The target is a PIN domain-containing protein from the bacterium Kocuria. Its binding site spans helices, loops and a little of a strand, with a hydrophobic patch and several arginines.

Target sequence: MDLLLDRSVLLGVRTPERCPELAEVLRRHGHRRLFLPATVLGELLAERPDETLWAEQLELRFPGRVLPADAAVARAWGTLAATAAADPLAGLTAATALVHGLTVLTAEPGRYAGTGAPVLDASPARR

The starting design is a helical minibinder of 64 residues: MLEEKVREIVGTKNEKFMKILIEYFKAFIKNYKKISREELFEHVFFSVGNIEKAEKMVDYIKSQ

Here is the predicted structure of the unmutated complex.
């Protein structure tokens, strides 16, 4: 399955030397395509409002890789309501993954617990 | 050499990260020669987090 990158991955990619585990996971899965849920752009700018130009470059440089939160995603999100209600944005990312048959690449795997979305953990190894 | 080029373009002191990148980019040269420039850029960009560094690294990898 190809990969859907979440907010934690995009935040980490700006300082990749601080999280070599992300590069290691990407190395092991270098044959897979990389996608972004459209809502991750909003999550990035909410966390890093000074990164507007960088976020625009993501859209320009990756045509066809930014997947919209369309009606199909919204319907899938609705079926996740009980398990994703505490974190609606994680729910939208999980719904995008489920609709498109993708695995969520994340440093925050607990965000997707109970959603049914496949998850690939890019978090740093514990101590 | 690939290692020297990665060190020149990426320029980080984190040796664990540098070793991972060297192995990653070796795989594109050896195993994924038919990968499009666009797909290669996606992988390199999400590894190095910088457009200019990614473009330089992609140019080198595709020249090999």
């Amino acid at each position: 399955m190809d990969l859907l990158l979440d907010r934690s991955v995009l935040l980490g990619v700006r300082t990749p030397e601080r999280c070599p585990e992300l590069a290691e996971v990407l190395r092991r899965h270098g044959h897979r395509r990389l996608f972004l849920p459209a809502t991750v752009l909003g999550e990035l700018l909410a966390e890093r409002p000074d990164e507007t130009l960088w976020a625009e470059q993501l859209e320009l440089r990756f045509p066809g890789r930014v997947l919209p939160a369309d009606a199909a995603v919204a319907r899938a999100w609705g079926t996740l309501a009980a398990t994703a209600a505490a974190d609606p944005l994680a729910g939208l990312t999980a719904a995008t993954a489920l609709v498109h048959g993708l695995t969520v690449l994340t440093a925050e795997p607990g965000r997707y617990a109970g959603t049914g979305a496949p998850v690939l953990d890019a978090s740093p190894a514990r101590r | 050499m690939l290692e020297e080029k990665v060190r020149e373009i990426v320029g980080t002191k984190n040796e664990k990260f540098m070793k991972i990148l060297i192995e990653y980019f070796k795989a594109f040269i050896k195993n994924y020669k038919k990968i499009s420039r666009e797909e290669l850029f996606e992988h390199v960009f999400f590894s190095v987090g910088n457009i200019e560094k990614a473009e330089k690294m992609v140019d080198y990898i595709k020249s090999q």

All structures and effects on binding described here are computed, and none has been measured.

## Variant 1: F17->M/F45->D

Binder F17 rests against target P16, E17, P20 and A23, and binder F45 against target W54, L58 and F62. With both replaced, the variant is predicted to associate far less readily than the starting design, which is retained. No reliable pose emerges. Aspartate among hydrophobic side chains is a plausible cause, but the two substitutions cannot be separated.

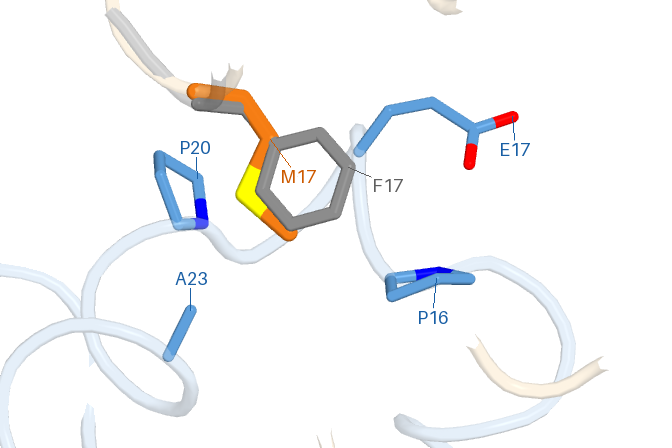
F17->M laid onto the earlier pose, with the old side chain gray, the new one orange, and target P16, E17, P20 and A23 blue. Here and below, any dashes link polar atoms that lie close in one sampled model; the text follows the consensus of the predictions, so the two can differ.

## Variant 2: E23->W/Y32->L

Binder E23 only grazes target R27, while Y32, in a binder loop, lies against target G30 and H31. The computed verdict on binding is strongly unfavorable, and both substitutions are dropped. The binder cannot be placed with confidence; the added bulk, the lost tyrosine or both may be responsible.

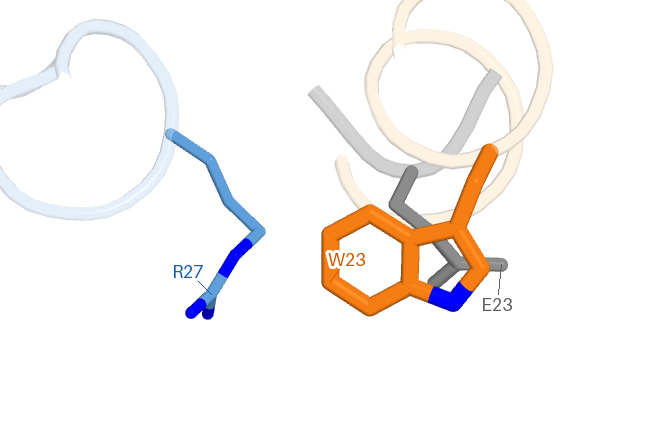
E23->W beside target R27.

## Variant 3: T12->K/H43->I

Binder T12 hardly reaches target E17. Binder H43, in helix 3, hydrogen-bonds to the target backbone at G30 and R32 and touches G30 and L34. Predicted binding falls sharply, so the starting design stays. The pose is uncertain. Isoleucine cannot make histidine's side-chain hydrogen bonds, which may explain the loss, though the lysine could contribute.

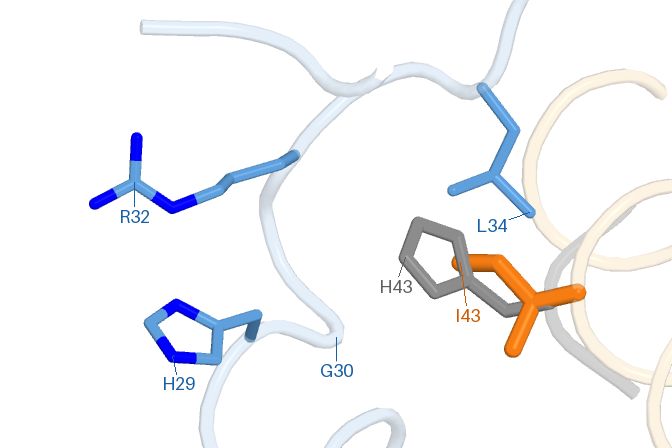
H43->I with target H29, G30, R32 and L34.

## Variant 4: I20->E

I20, in binder helix 2, sits against target P20, A23 and E24. The glutamate variant is expected to associate less readily than the best design so far and is set aside. It has no dependable pose, but a negative charge probably suits neither the nonpolar contacts nor the nearby target E24.

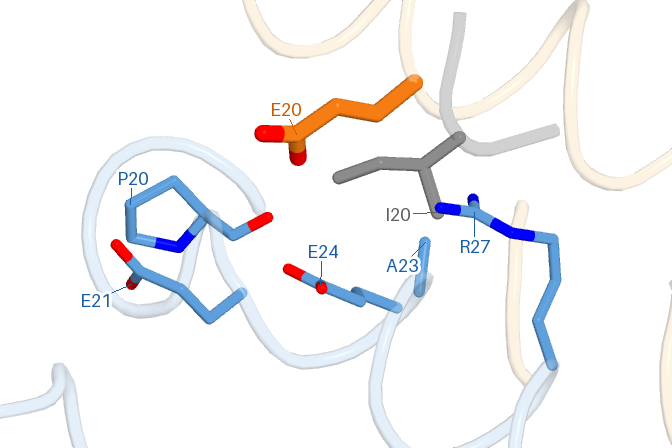
I20->E among target P20, E21, A23, E24 and R27.

## Variant 5: F46->I

F46, in binder helix 3, reaches into the hydrophobic patch of target L5, L10, V13, L34, L36, L58 and F62. For isoleucine the predicted verdict is strongly favorable, making this the best design so far.

I46 contacts target L5, V13, L26, L34 and F62. Binder E39 and E42 gain salt bridges to target R33, while those from binder K16 to target E21 and binder E39 to target R65 disappear. The smaller, branched side chain may let the helix seat better.

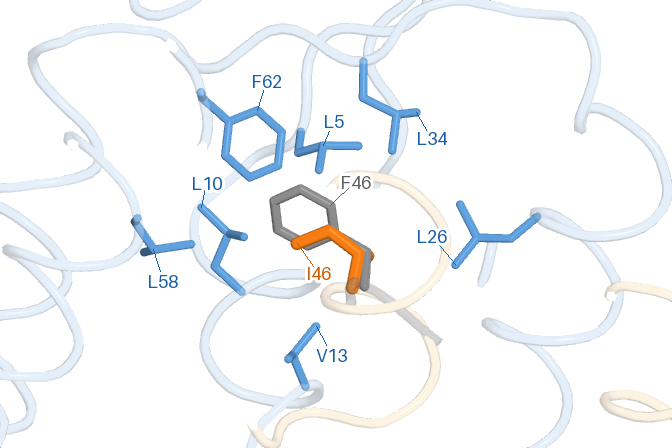
F46->I among target L5, L10, V13, L26, L34, L58 and F62.

## Variant 6: I51->H

I51, in binder helix 4, leans on target Q57. With histidine, modelled binding stays about level, and isoleucine is kept. H51 lies against target R61 instead, binder F28 reaches target G30, and the salt bridges to target R33 are lost. The polar surroundings of this position may accommodate either side chain.

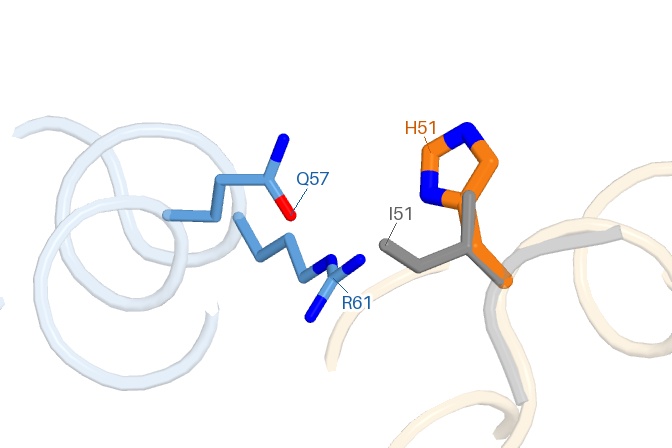
I51->H near target Q57 and R61.

## Variant 7: H43->L

Binder H43 now touches target G30 and L34 and hydrogen-bonds to the backbone of R32. The leucine variant is predicted to associate far less readily and is discarded. No trustworthy pose is found. Here the histidine is replaced alone, and the result suggests that an aliphatic side chain cannot stand in for its polar ring against the target loop.

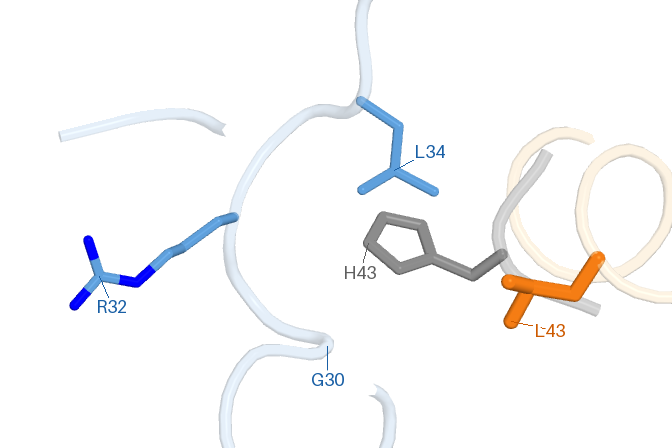
H43->L with target G30, R32 and L34.

## Variant 8: L21->K

L21, in binder helix 2, makes only glancing contact with target A23. The computed verdict on lysine is strongly unfavorable, so leucine remains. The complex is unresolved, and so slight a contact does not explain the loss. Leucine may instead support the binder's own core.

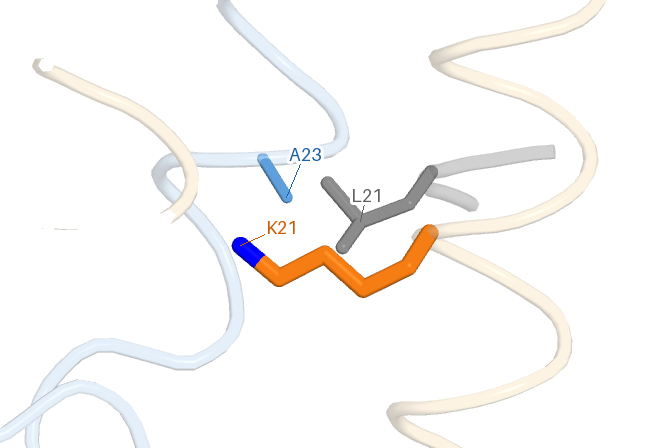
L21->K beside target A23.

## Variant 9: I46->W

Binder I46 nestles among target L5, V13, L26, L34 and F62. With tryptophan, predicted binding drops steeply, and isoleucine stays. The variant has no convincing pose. Since phenylalanine also fares much worse than isoleucine, the patch probably has too little room for a large ring.

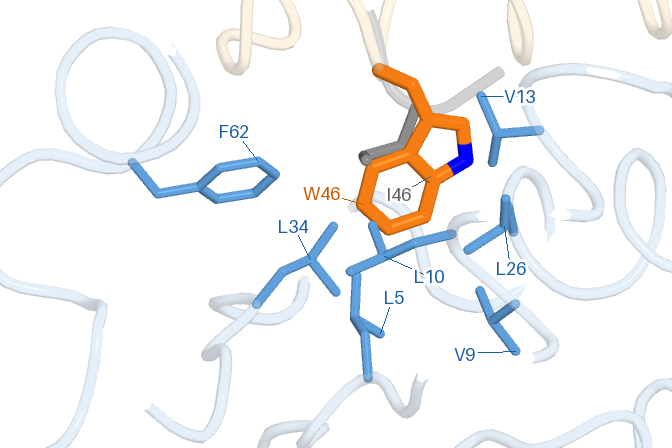
I46->W among target L5, V9, L10, V13, L26, L34 and F62.

## Variant 10: N14->Y

N14, in a binder loop, hydrogen-bonds to the backbone of target E17. The tyrosine variant is expected to associate far less readily and is not kept. Y14 touches target E17 without that bond, and binder E42 loses its salt bridge to target R33, although binder E39 regains one to target R65. The ring may both remove a polar anchor and shift the binder.

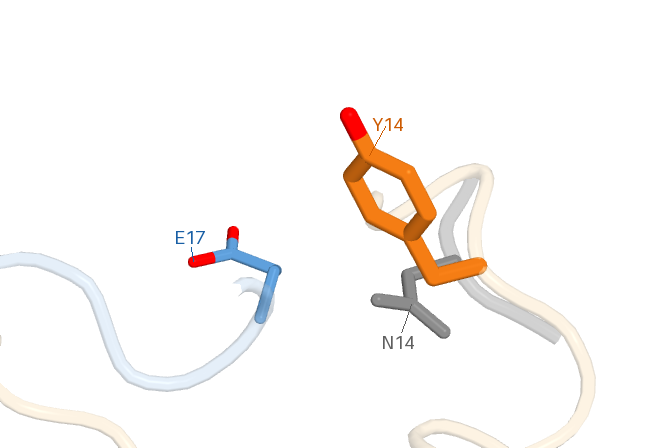
N14->Y beside target E17.

## Variant 11: V48->Y

V48, in binder helix 3, just brushes target V13 and P16. The modelled verdict on tyrosine is strongly unfavorable, and valine is retained. Without a reliable pose, contacts offer no explanation, though the ring might crowd the interface or the binder's own fold.

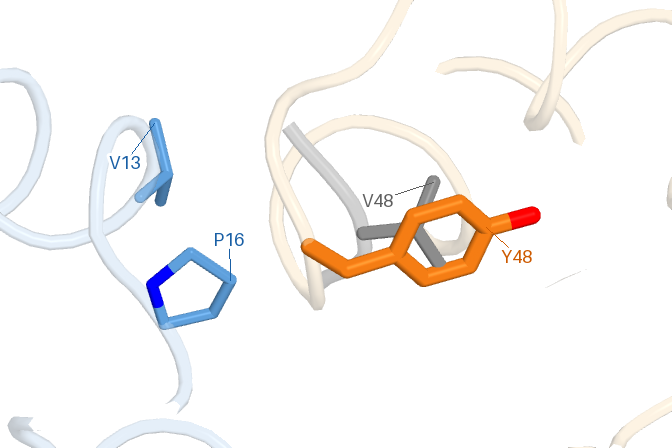
V48->Y near target V13 and P16.

## Variant 12: F17->Y/E39->H

Binder F17 covers target P16, E17, P20 and A23, and binder E39 forms a salt bridge with target R33. Predicted binding goes up, and both substitutions are carried forward.

Y17 keeps the old contacts except target A23. H39 hydrogen-bonds to the target backbone at G30 and R32 and lies against H31 and R33, while binder E42 gains a bond to the backbone of target L34. A closer hold on this loop may outweigh the lost salt bridge, but neither substitution can be credited alone.

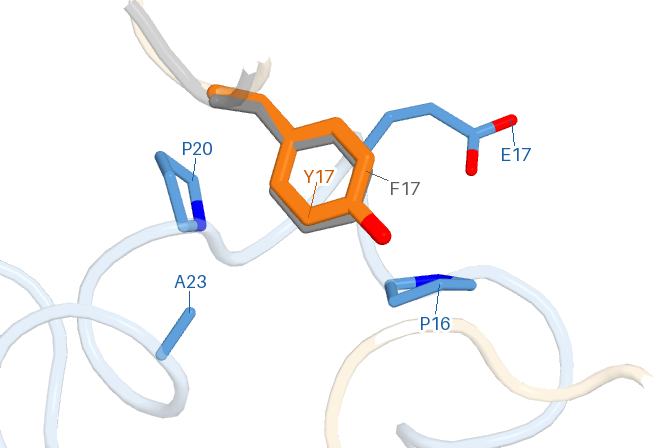
F17->Y with target P16, E17, P20 and A23.

## Variant 13: E42->Q

E42, in binder helix 3, forms salt bridges with target R33 and R65, bonds to the backbone of L34 and touches F62. The glutamine variant is predicted to associate far less readily, so glutamate stays. Its placement is uncertain. Glutamine is similar in size but neutral, which points to the charge between the arginines as the important feature.

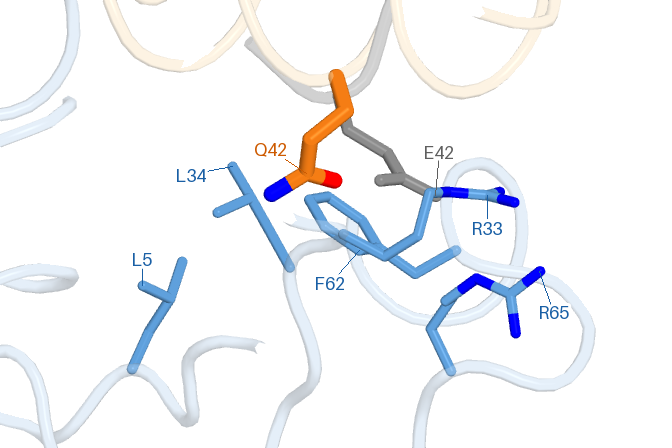
E42->Q laid onto the earlier pose, with target L5, R33, L34, F62 and R65.

## Variant 14: I46->L

In the best design so far, binder I46 contacts target L5, V13, L22, L26, L34 and F62. The computed verdict on leucine is unfavorable, and it is not adopted. L46 keeps all these neighbors except L22. As the two residues are isomers, shape seems to matter here as well as size.

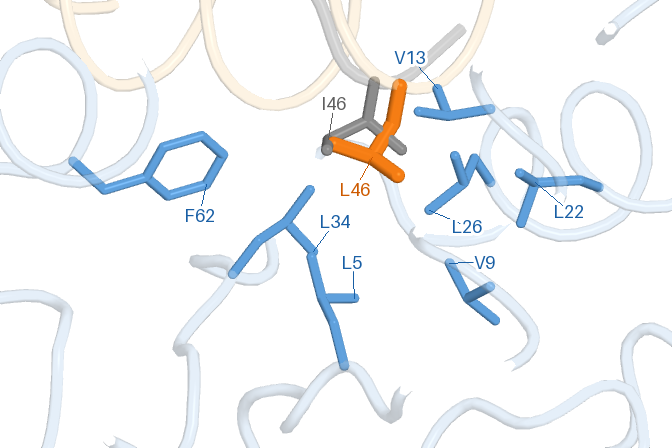
I46->L among target L5, V9, V13, L22, L26, L34 and F62.

## Variant 15: S47->Y

S47, in binder helix 3, scarcely meets target P16 and A23. With tyrosine, modelled binding rises, and the substitution is kept.

Y47 lies against target V13, P16, A23 and L26 and hydrogen-bonds to the backbone of A23, while its own backbone bonds to target R14. Nearby, binder K16 replaces N14 in bonding to the backbone of target E17, and binder Y17 loses contact with target E17 and P20. The new ring probably fills space that serine leaves empty.

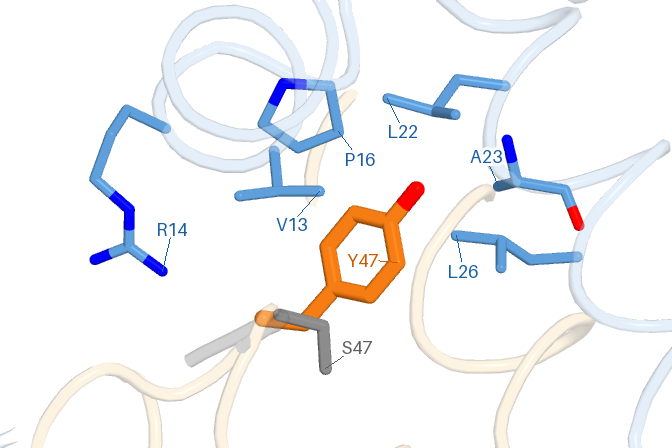
S47->Y, with the old binder laid onto the new pose, among target V13, R14, P16, L22, A23 and L26.

## Variant 16: Y32->S

Binder Y32 now hydrogen-bonds to the target backbone at R27, R28 and G30 and rests on R27, G30 and H31. The serine variant is expected to associate far less readily, and tyrosine is retained. S32 makes no lasting target contact, and binder K16 loses its bond to target E17. Serine also has a hydroxyl, but is probably too short to bring it to the target.

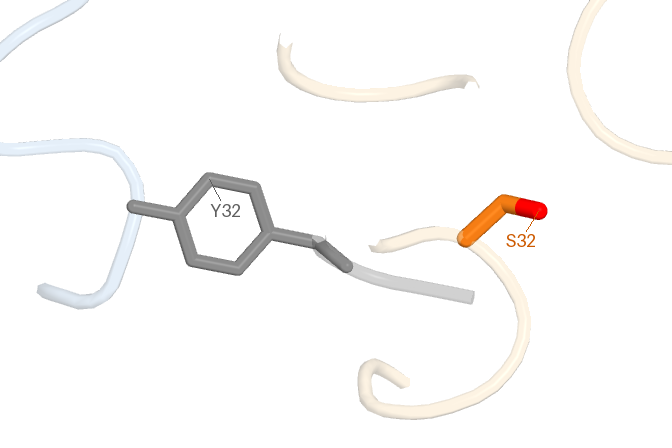
Y32->S, with the old binder laid onto the new pose and no target residue close enough to draw.

## The resulting design

The best design overall is variant 15, which carries F17->Y/E39->H/F46->I/S47->Y. It is predicted to bind far better than the starting design, and its interface is modelled with confidence.

Final sequence: MLEEKVREIVGTKNEKYMKILIEYFKAFIKNYKKISREHLFEHVFIYVGNIEKAEKMVDYIKSQ

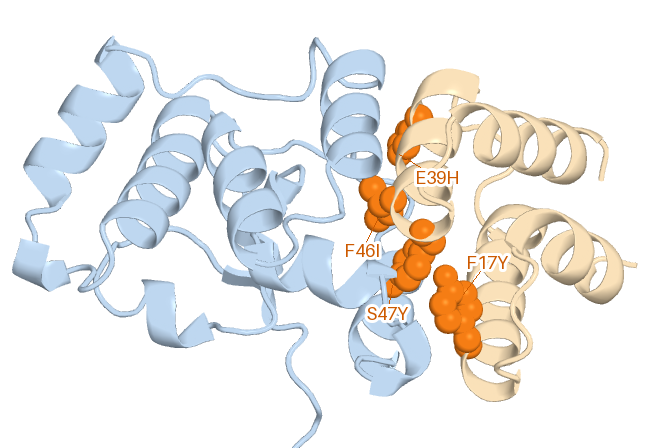
The final complex, with the target pale blue, the binder pale orange and the side chains that differ from the start as orange spheres.

The predictions favor a binder whose helix 3 matches the hydrophobic patch in shape. That means isoleucine at position 46, in preference to leucine or an aromatic ring, and tyrosine at 47. F45 covers the neighboring target L58 and F62, though it is never varied alone.

Around target residues 27 to 34, they favor side chains that reach the backbone with hydrogen bonds, notably binder Y32 and H43, and a negative charge at binder position 42 between target R33 and R65. Binder Y17 and H39 are supported only as a pair, and position 51 accepts isoleucine or histidine.

Predicted binding suffers when those polar anchors are shortened, neutralized or made aliphatic, when glutamate replaces binder I20 or lysine replaces L21, and when tyrosine occupies binder position 14 or 48. A residue with little target contact may have room to grow, as at 47, but is not necessarily free to change.